Minibinder design against a DUF6650 family protein

The target is a DUF6650 family protein from an unclassified Bradyrhizobium, possibly a single domain of it.

Target sequence: MASHGKKVRVKSVSLSVLGFGGGVGWEISDAEQKAVQGLIAYLEDRRILFNTPDQQMREKADPSVDDIRSECTDVIGKLDSKSPAEAAVRGIRRACHQFLSEIGGPGRNEADFYLALGELRGAVGLHVAALSQAYNVGVEDQLARILPKDD

Starting binder sequence: MDEFDEVIKRVADRLRKILEEVKEKFKGQKHYDEDEVDAAIDELQQYLENILTSLPDFIEANGDDEEDEEEFEEAFEKRVEKKIKKFLKRLGR

This is the structural model for those sequences.
Amino acid sequence: MASHGKKVRVKSVSLSVLGFGGGVGWEISDAEQKAVQGLIAYLEDRRILFNTPDQQMREKADPSVDDIRSECTDVIGKLDSKSPAEAAVRGIRRACHQFLSEIGGPGRNEADFYLALGELRGAVGLHVAALSQAYNVGVEDQLARILPKDD
Amino acid sequence: MDEFDEVIKRVADRLRKILEEVKEKFKGQKHYDEDEVDAAIDELQQYLENILTSLPDFIEANGDDEEDEEEFEEAFEKRVEKKIKKFLKRLGR
């Protein structure tokens, strides 16, 4: 079963922004599948995305998010420029850019930091859910915490 | 935790009302496409609800007092207003 492999039920999301047509309507190459699997595995190792924030995380948030941005750039280079997967990864990278531009470091209002982090986690979670659904790639429990919830 | 649930419910109810107002504004436009607007509203709603999930993390880090909760709500509402303005501009409003 999908225990762990651990497949978290992915909430249906609007795919009109991401280019996925209500299911997989494009051919998935081995290279594209591997790139998506690699990105999700990479994100599962990024504690900034799912751990309870503390002072250490706040102090290291900028370099941590910049690492994610850089990985997204590498993954984009492995994807077809018209691929819906490329669009989703560009969405993750854009969320990283926004976090870095709005919240530059620990000197800011605490509420603004947590809201910006929540915004980052929500945007990443949306795109990860779309990739997980479209490529049938499981997401580990810790990263699954940021995926859209079923109500 | 029950206190936080009520804050979340209050803010979620306000978001729902705001999104209804946004949709009604678009219904009055000459080039209204209901399916396109409904999809965009759903996207905006999901985006704002995801931001709201940061409240428990904020409270855990800063404690459960009324002053900190008010600070969070004010910052959240300011961010919501910015996002709605950008959203309306993206849709050509």
């Amino acid at each position: 079963m999908a225990s762990h492999g651990k497949k978290v039920r992915v909430k249906s999301v609007s795919l009109s922004v991401l280019g996925f047509g209500g299911g997989v309507g494009w051919e998935i190459s081995d290279a594209e599948q591997k790139a998506v699997q690699g990105l999700i595995a990479y994100l599962e190792d990024r504690r900034i995305l799912f751990n309870t924030p503390d002072q250490q995380m706040r102090e290291k948030a900028d370099p941590s998010v910049d690492d994610i941005r850089s990985e997204c750039t590498d993954v984009i280079g492995k994807l077809d420029s018209k691929s819906p997967a490329e669009a989703a990864v560009r969405g993750i990278r854009r969320a990283c850019h926004q976090f870095l531009s709005e919240i530059g470091g620990p000197g800011r209002n605490e509420a603004d930091f947590y809201l910006a982090l929540g915004e980052l986690r929500g945007a990443v979670g949306l795109h990860v859910a779309a990739l997980s659904q479209a490529y049938n790639v499981g997401v580990e429990d810790q990263l699954a915490r940021i995926l859209p919830k079923d109500d | 935790m029950d206190e936080f649930d009520e804050v979340i419910k209050r803010v979620a109810d306000r978001l729902r009302k705001i999104l209804e107002e946004v949709k009604e504004k678009f219904k009055g436009q000459k080039h209204y496409d209901e399916d396109e607007v409904d999809a965009a509203i759903d996207e905006l709603q999901q985006y704002l609800e995801n931001i709201l999930t940061s409240l428990p993390d904020f409270i855990e880090a800063n404690g459960d007092d009324e002053e900190d909760e008010e600070e969070f709500e004010e910052a959240f509402e300011k961010r919501v207003e910015k996002k709605i303005k950008k959203f309306l501009k993206r849709l050509g409003r």

Every structure and outcome here is a computed prediction, and none is a laboratory measurement.

The first candidate makes two swaps in the binder's second helix, S54G and F58Y. Ser54 rests against the target's Tyr114, and Phe58 against its Glu110, Ala111 and Tyr114. Computed binding goes up, and the pair becomes the baseline. Tyr58 keeps the same partners, Gly54 only grazes Tyr114, and the binder's Ile51 now reaches the target's Leu115. Removing the serine side chain may let the helix settle closer, though neither swap is tested alone.

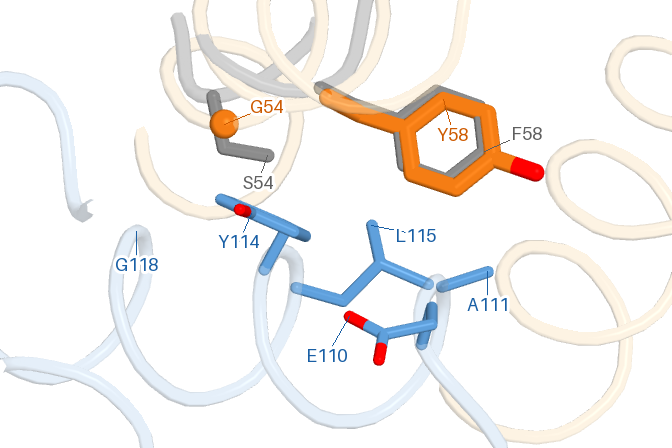
S54G and F58Y near target Glu110, Ala111, Tyr114 and Leu115, with old side chains gray, new ones orange and target residues blue. Each close-up shows one of several predicted models, with close polar atoms joined by dashes; the text counts only contacts that most of the models share.

Q46H changes a second-helix glutamine that has no lasting contact with the target. The candidate ranks worse and is dropped. His46 hydrogen bonds to the backbone of target Gly122 and lies against Leu126, Leu147 and Pro148, but the binder shifts and its Ala61 leaves target Tyr114. Gains at one end of the helix may come at the expense of the other.

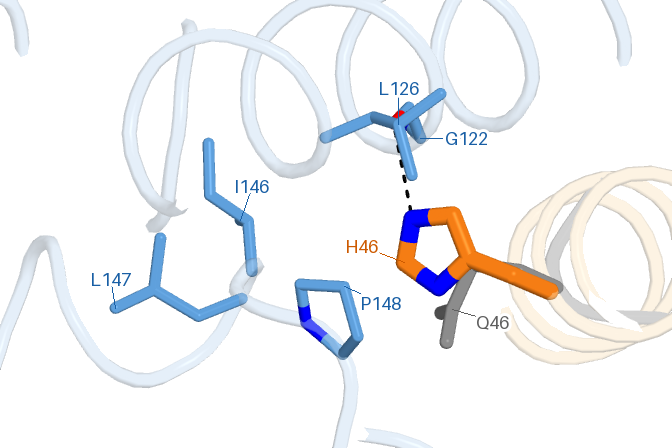
Q46H beside target Gly122, Leu126, Leu147 and Pro148, with the old binder laid onto the new pose.

In the third helix, F72A replaces a ring that sits against the target's Ala111 and Leu115. This is predicted to be very damaging, and the baseline stands. No reliable bound arrangement emerges, probably because a methyl group cannot cover the nonpolar patch that the ring did.

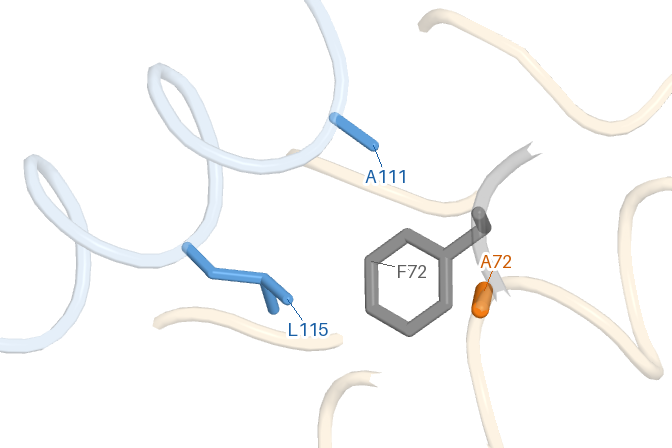
F72A with target Ala111 and Leu115.

E36Q removes a charge from a second-helix position with no regular target partner. Computed binding is essentially unchanged, so the swap is not kept. Gln36 also stays clear of the target, and the binder's Ala61 loses touch with target Tyr114 at no evident cost.

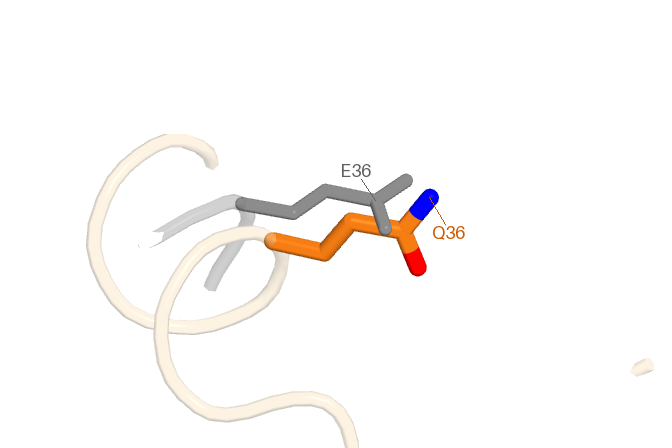
E36Q, with no target residue near enough to draw.

Q46H is next paired with K86R in the third helix. Neither old residue holds a persistent target contact. Computed binding goes down, and both swaps are discarded. His46 bonds to the backbone of target Gly122 and Ile146, while Arg86 only brushes Glu102 and Glu119. The binder moves again, picking up target Val17, Thr52 and Leu126, but its Tyr47 and Ile51 let go of Glu119 and its Asp57 leaves Tyr114. The exchange appears to cost more than it brings.

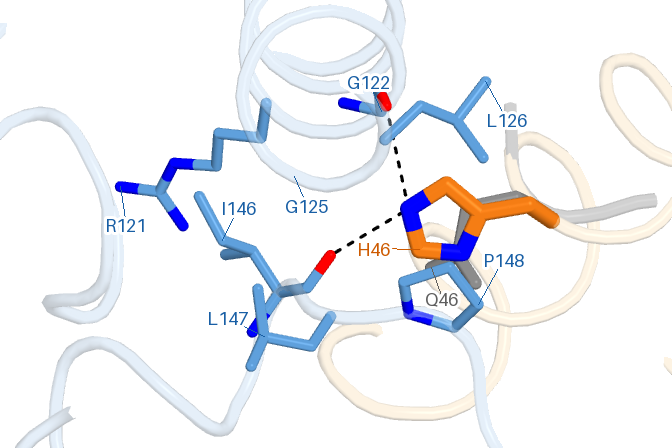
Q46H near target Gly122, Leu126, Ile146 and Pro148, with the old binder overlaid on the new pose.

N50G removes a second-helix side chain that leans on the target's Gly122. The swap is predicted to be advantageous and joins the baseline. Gly50 only skims target Gly118, Glu119 and Gly122. The binder's Gln46 now hydrogen bonds to the Gly122 backbone and its Glu43 meets Leu126, while its Tyr47 leaves Glu119. Glycines leave a flat stretch on the target helix, and a glycine opposite them plausibly allows a closer approach.

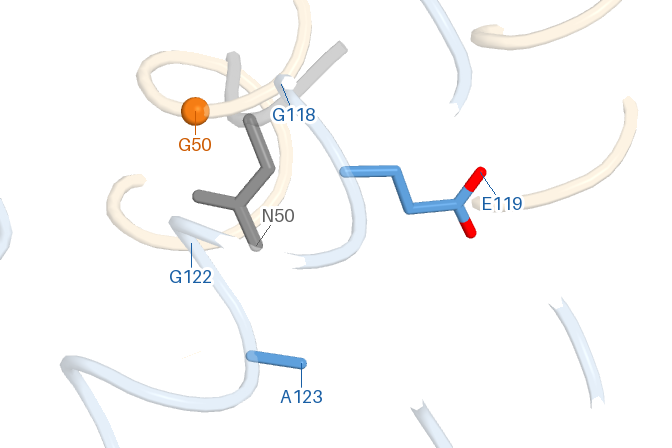
N50G facing target Gly118, Glu119, Gly122 and Ala123.

R79L alters a third-helix arginine that forms salt bridges with the target's Glu102 and Glu119 and lies across Leu115 and Ala116. The candidate ranks far worse and is set aside. The binder has no dependable placement. Leucine could suit the nonpolar neighbors, but it offers nothing to the glutamates, which likely explains the loss.

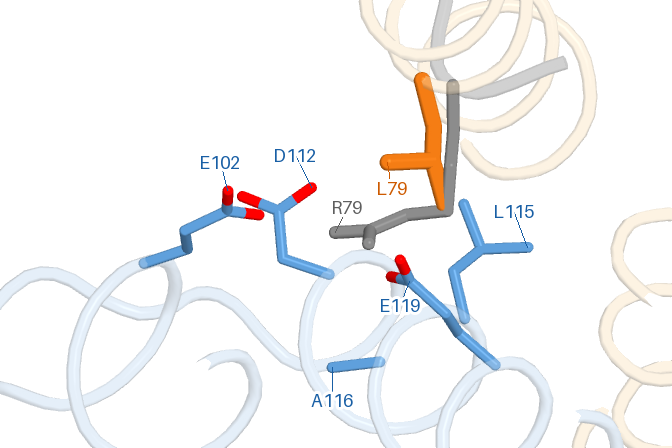
R79L among target Glu102, Asp112, Leu115, Ala116 and Glu119.

E43D and I51L come together in the second helix. Glu43 touches target Val17 and Leu126, and Ile51 touches Leu115 and Glu119. Computed binding falls sharply, leaving the baseline as it is. Leu51 keeps its partners, but the shorter Asp43 loses Leu126 and hardly reaches Val17. The binder's Gln46 comes away from Gly122 and Leu126, while its Tyr47 returns to Glu119. The close fit gained with Gly50 seems to be undone, and either swap could be responsible.

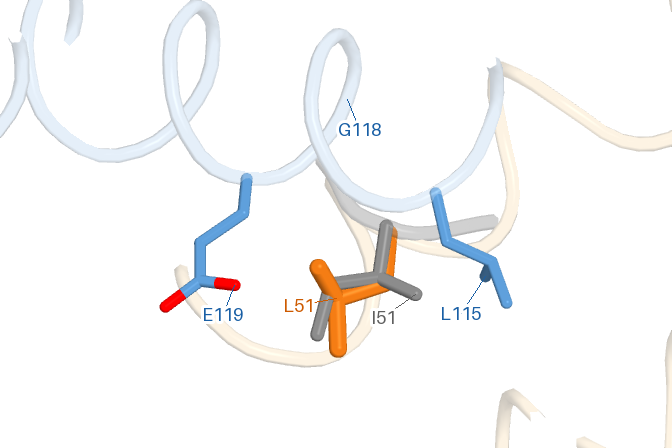
I51L beside target Leu115, Gly118 and Glu119.

The next candidate combines E71Q and R79F in the third helix. Glu71 lightly touches target Asn109 and Ala111, and Arg79 bridges to Glu102 and Glu119. The pair is predicted to be severely damaging and is not kept. No convincing complex forms. Losing the arginine's charge could be enough, as the leucine swap suggests, so little can be learned about Gln71.

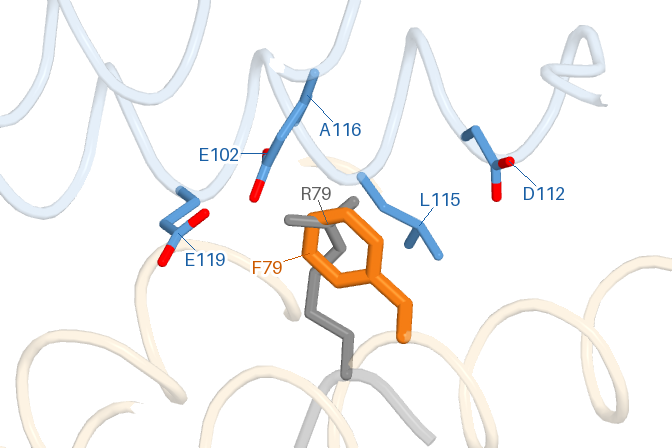
R79F with target Glu102, Asp112, Leu115 and Glu119.

Y47I exchanges a second-helix tyrosine, now lying against target Ala123 and Leu126, for a smaller branched residue. This candidate ranks better and becomes the baseline. Ile47 retains only the Ala123 contact. The contacts alone do not explain the gain, but with the tyrosine's bond to Glu119 already gone, a compact nonpolar group may fit more easily.

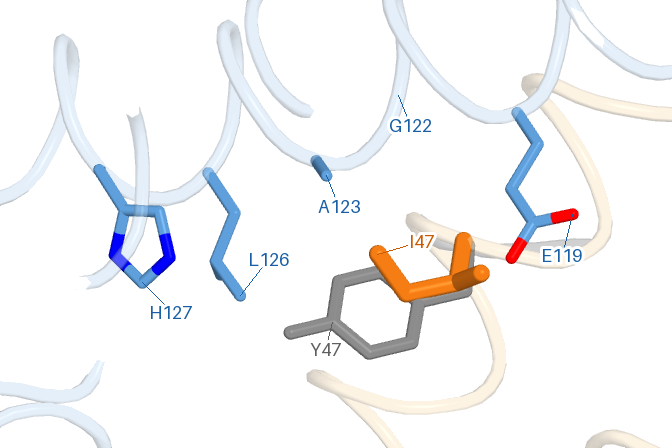
Y47I near target Glu119, Gly122, Ala123 and Leu126.

F72R and F76Q make two third-helix positions polar. Both phenylalanines rest on the target's Leu115, and Phe72 also covers Ala111. Computed binding drops steeply, and the baseline is retained. Gln76 still touches Leu115, but Arg72 finds no lasting partner. As with alanine at 72, the nonpolar patch probably loses its cover, though the share due to Gln76 is unknown.

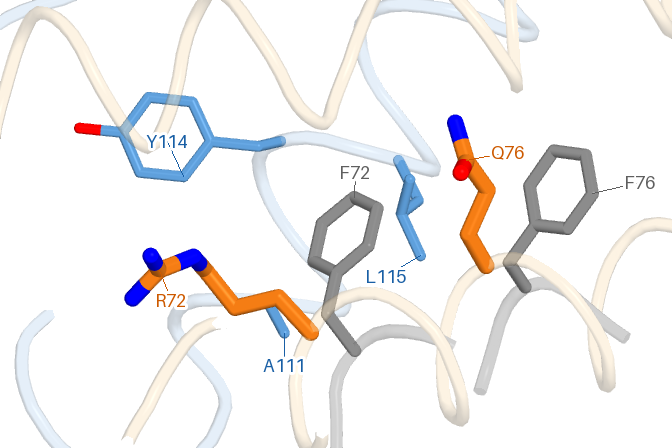
F72R and F76Q opposite target Ala111, Tyr114 and Leu115.

R79D reverses the charge of the binder arginine that pairs with target Glu102 and Glu119. The result ranks far worse and is discarded. Asp79 still touches Leu115 but sits near the target's Asp112, where like charges should repel. The binder shifts, and its Gln46, Glu71 and Phe72 lose their holds on Gly122, Asn109 and Ala111, respectively. Its Lys83 bridges to Glu102, apparently without making up the loss. Every replacement tried at 79 points to a need for positive charge.

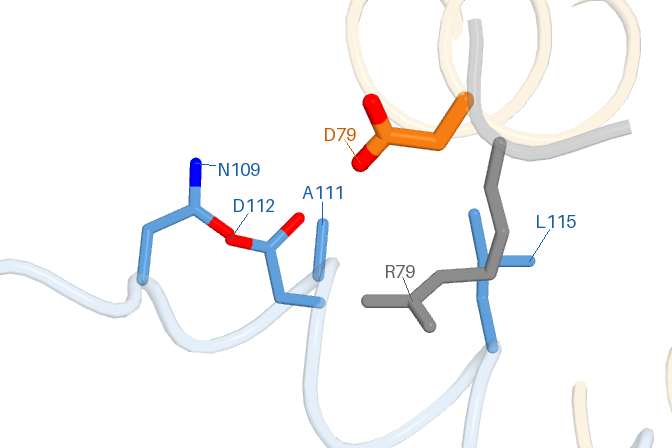
R79D near target Asn109, Ala111, Asp112 and Leu115, with the old binder laid onto the new pose.

L55A in the second helix is combined with E67V in the following loop. Neither old residue has a stable target contact. Computed binding goes up, and both swaps are carried forward. Ala55 and Val67 make no lasting target contacts either, so the interface does not explain the gain. An effect on the binder's own packing is possible.

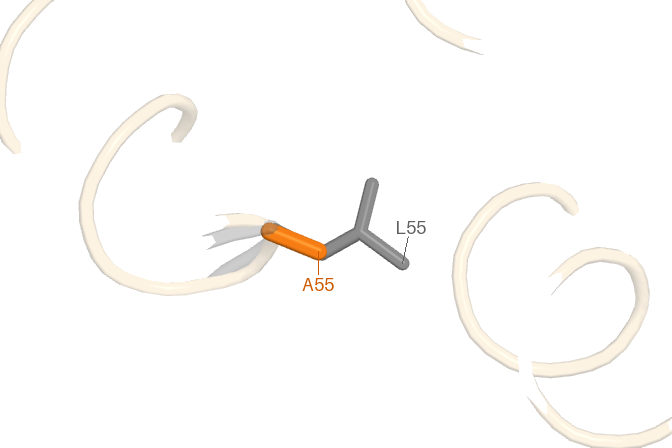
L55A, with no target residue close enough to show.

Q46H and K86R return on this baseline. The binder's Gln46 now bonds to the backbone of target Gly122 and Ile146 and touches Leu126 and Pro148, while its Lys86 grazes Gln98. The pair is predicted to be tolerated but brings no clear gain, and it is not adopted. His46 reproduces the glutamine's contacts and adds Leu147, and Arg86 has no regular partner. The binder may now already sit where histidine fits, which would explain why the earlier penalty is gone.

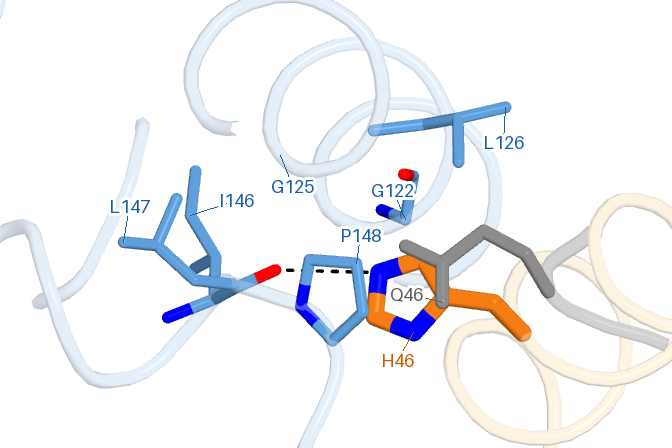
Q46H with target Gly122, Leu126, Ile146, Leu147 and Pro148.

Q46H is then tried alone, replacing the same glutamine between target Gly122 and Ile146. It ranks about level with the baseline, so Gln46 stays. Histidine again makes the backbone bonds and reaches Leu147. In this setting either side chain seems able to supply the hydrogen bond donors.

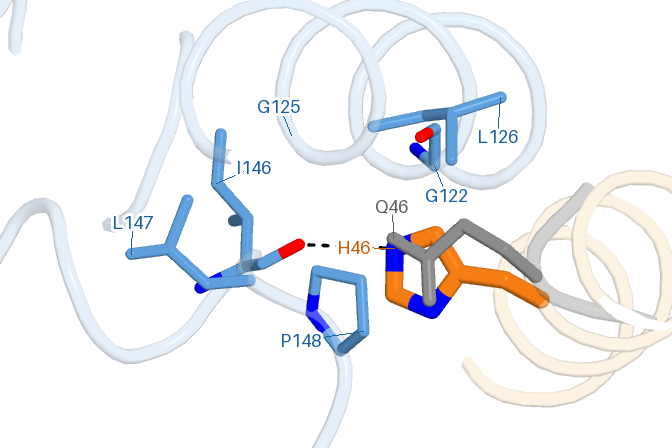
Q46H beside target Gly122, Gly125, Leu126 and Ile146.

E60S in the second helix is paired with K83H in the third. Glu60 has only a glancing contact with target Thr52, and Lys83 forms a salt bridge with Glu119. The candidate is predicted to be advantageous and becomes the baseline. Ser60 remains marginal, while His83 hydrogen bonds to Glu119. The binder's Lys82 now bridges to Glu119, its Arg79 lies against that residue too, and its Asp42 bonds to the backbone of target Ser14. Histidine may make room for Lys82, and losing Glu60 may help near an acidic surface, but the two effects cannot be separated.

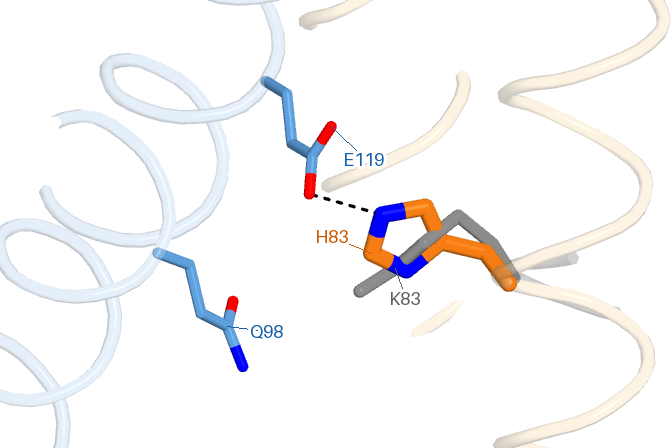
K83H with target Gln98 and Glu119.

D2T changes a first-helix aspartate that does not engage the target. Computed binding holds steady, and the swap is left out. Thr2 likewise has no partner, as expected for a position outside the interface.

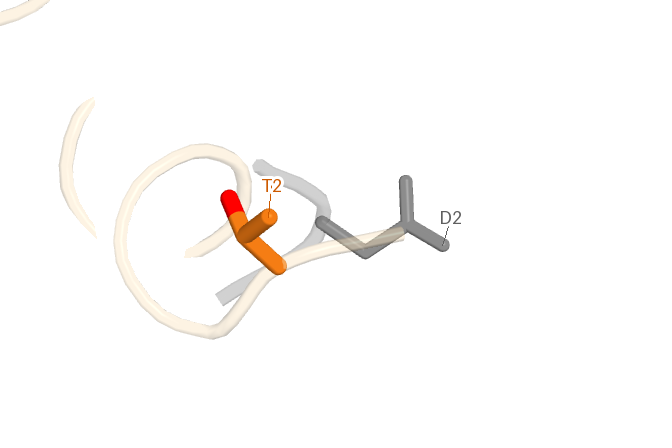
D2T, with no target residue within drawing range.

The best design is the baseline formed with E60S and K83H, which also carries Y47I, N50G, S54G, L55A, F58Y and E67V. It ranks far better than the start, and its interface is predicted with confidence.

Final binder sequence: MDEFDEVIKRVADRLRKILEEVKEKFKGQKHYDEDEVDAAIDELQQILEGILTGAPDYISANGDDEVDEEEFEEAFEKRVEKHIKKFLKRLGR

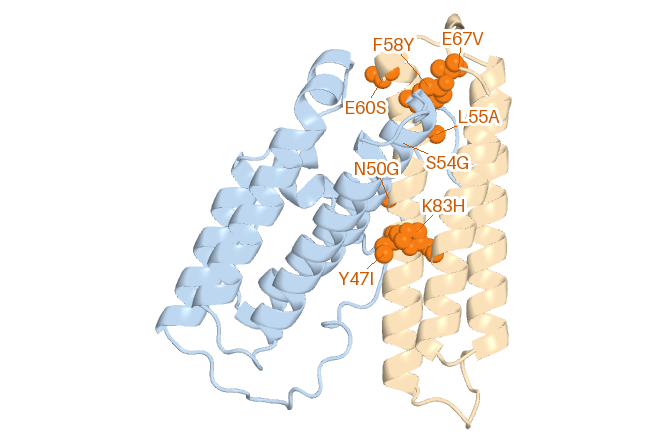
The whole final complex, with the target pale blue, the binder pale orange and side chains that differ from the start as orange spheres.

The predictions favor a binder that covers the target helix from Glu110 to Leu126 with its second and third helices. The clearest needs are arginine at binder position 79, facing target Glu102, Asp112 and Glu119, and a large nonpolar ring at 72, over Ala111 and Leu115. The binder's Lys82 and His83 add polar contacts at the acidic patch, its Phe76 helps cover Leu115, and its Tyr58 and Ala61 flank Tyr114.

Opposite the target's Gly122 and Ala123, the predictions favor glycine at binder position 50 and a compact nonpolar residue at 47. A donor at 46, either glutamine or histidine once that fit is established, reaches the backbone of target Gly122 and Ile146. They disfavor neutral or acidic residues at 79, small or charged ones at 72, and changing binder Glu43 and Ile51 together to aspartate and leucine. Added contacts are also a poor trade when they shift the binder away from those it already has.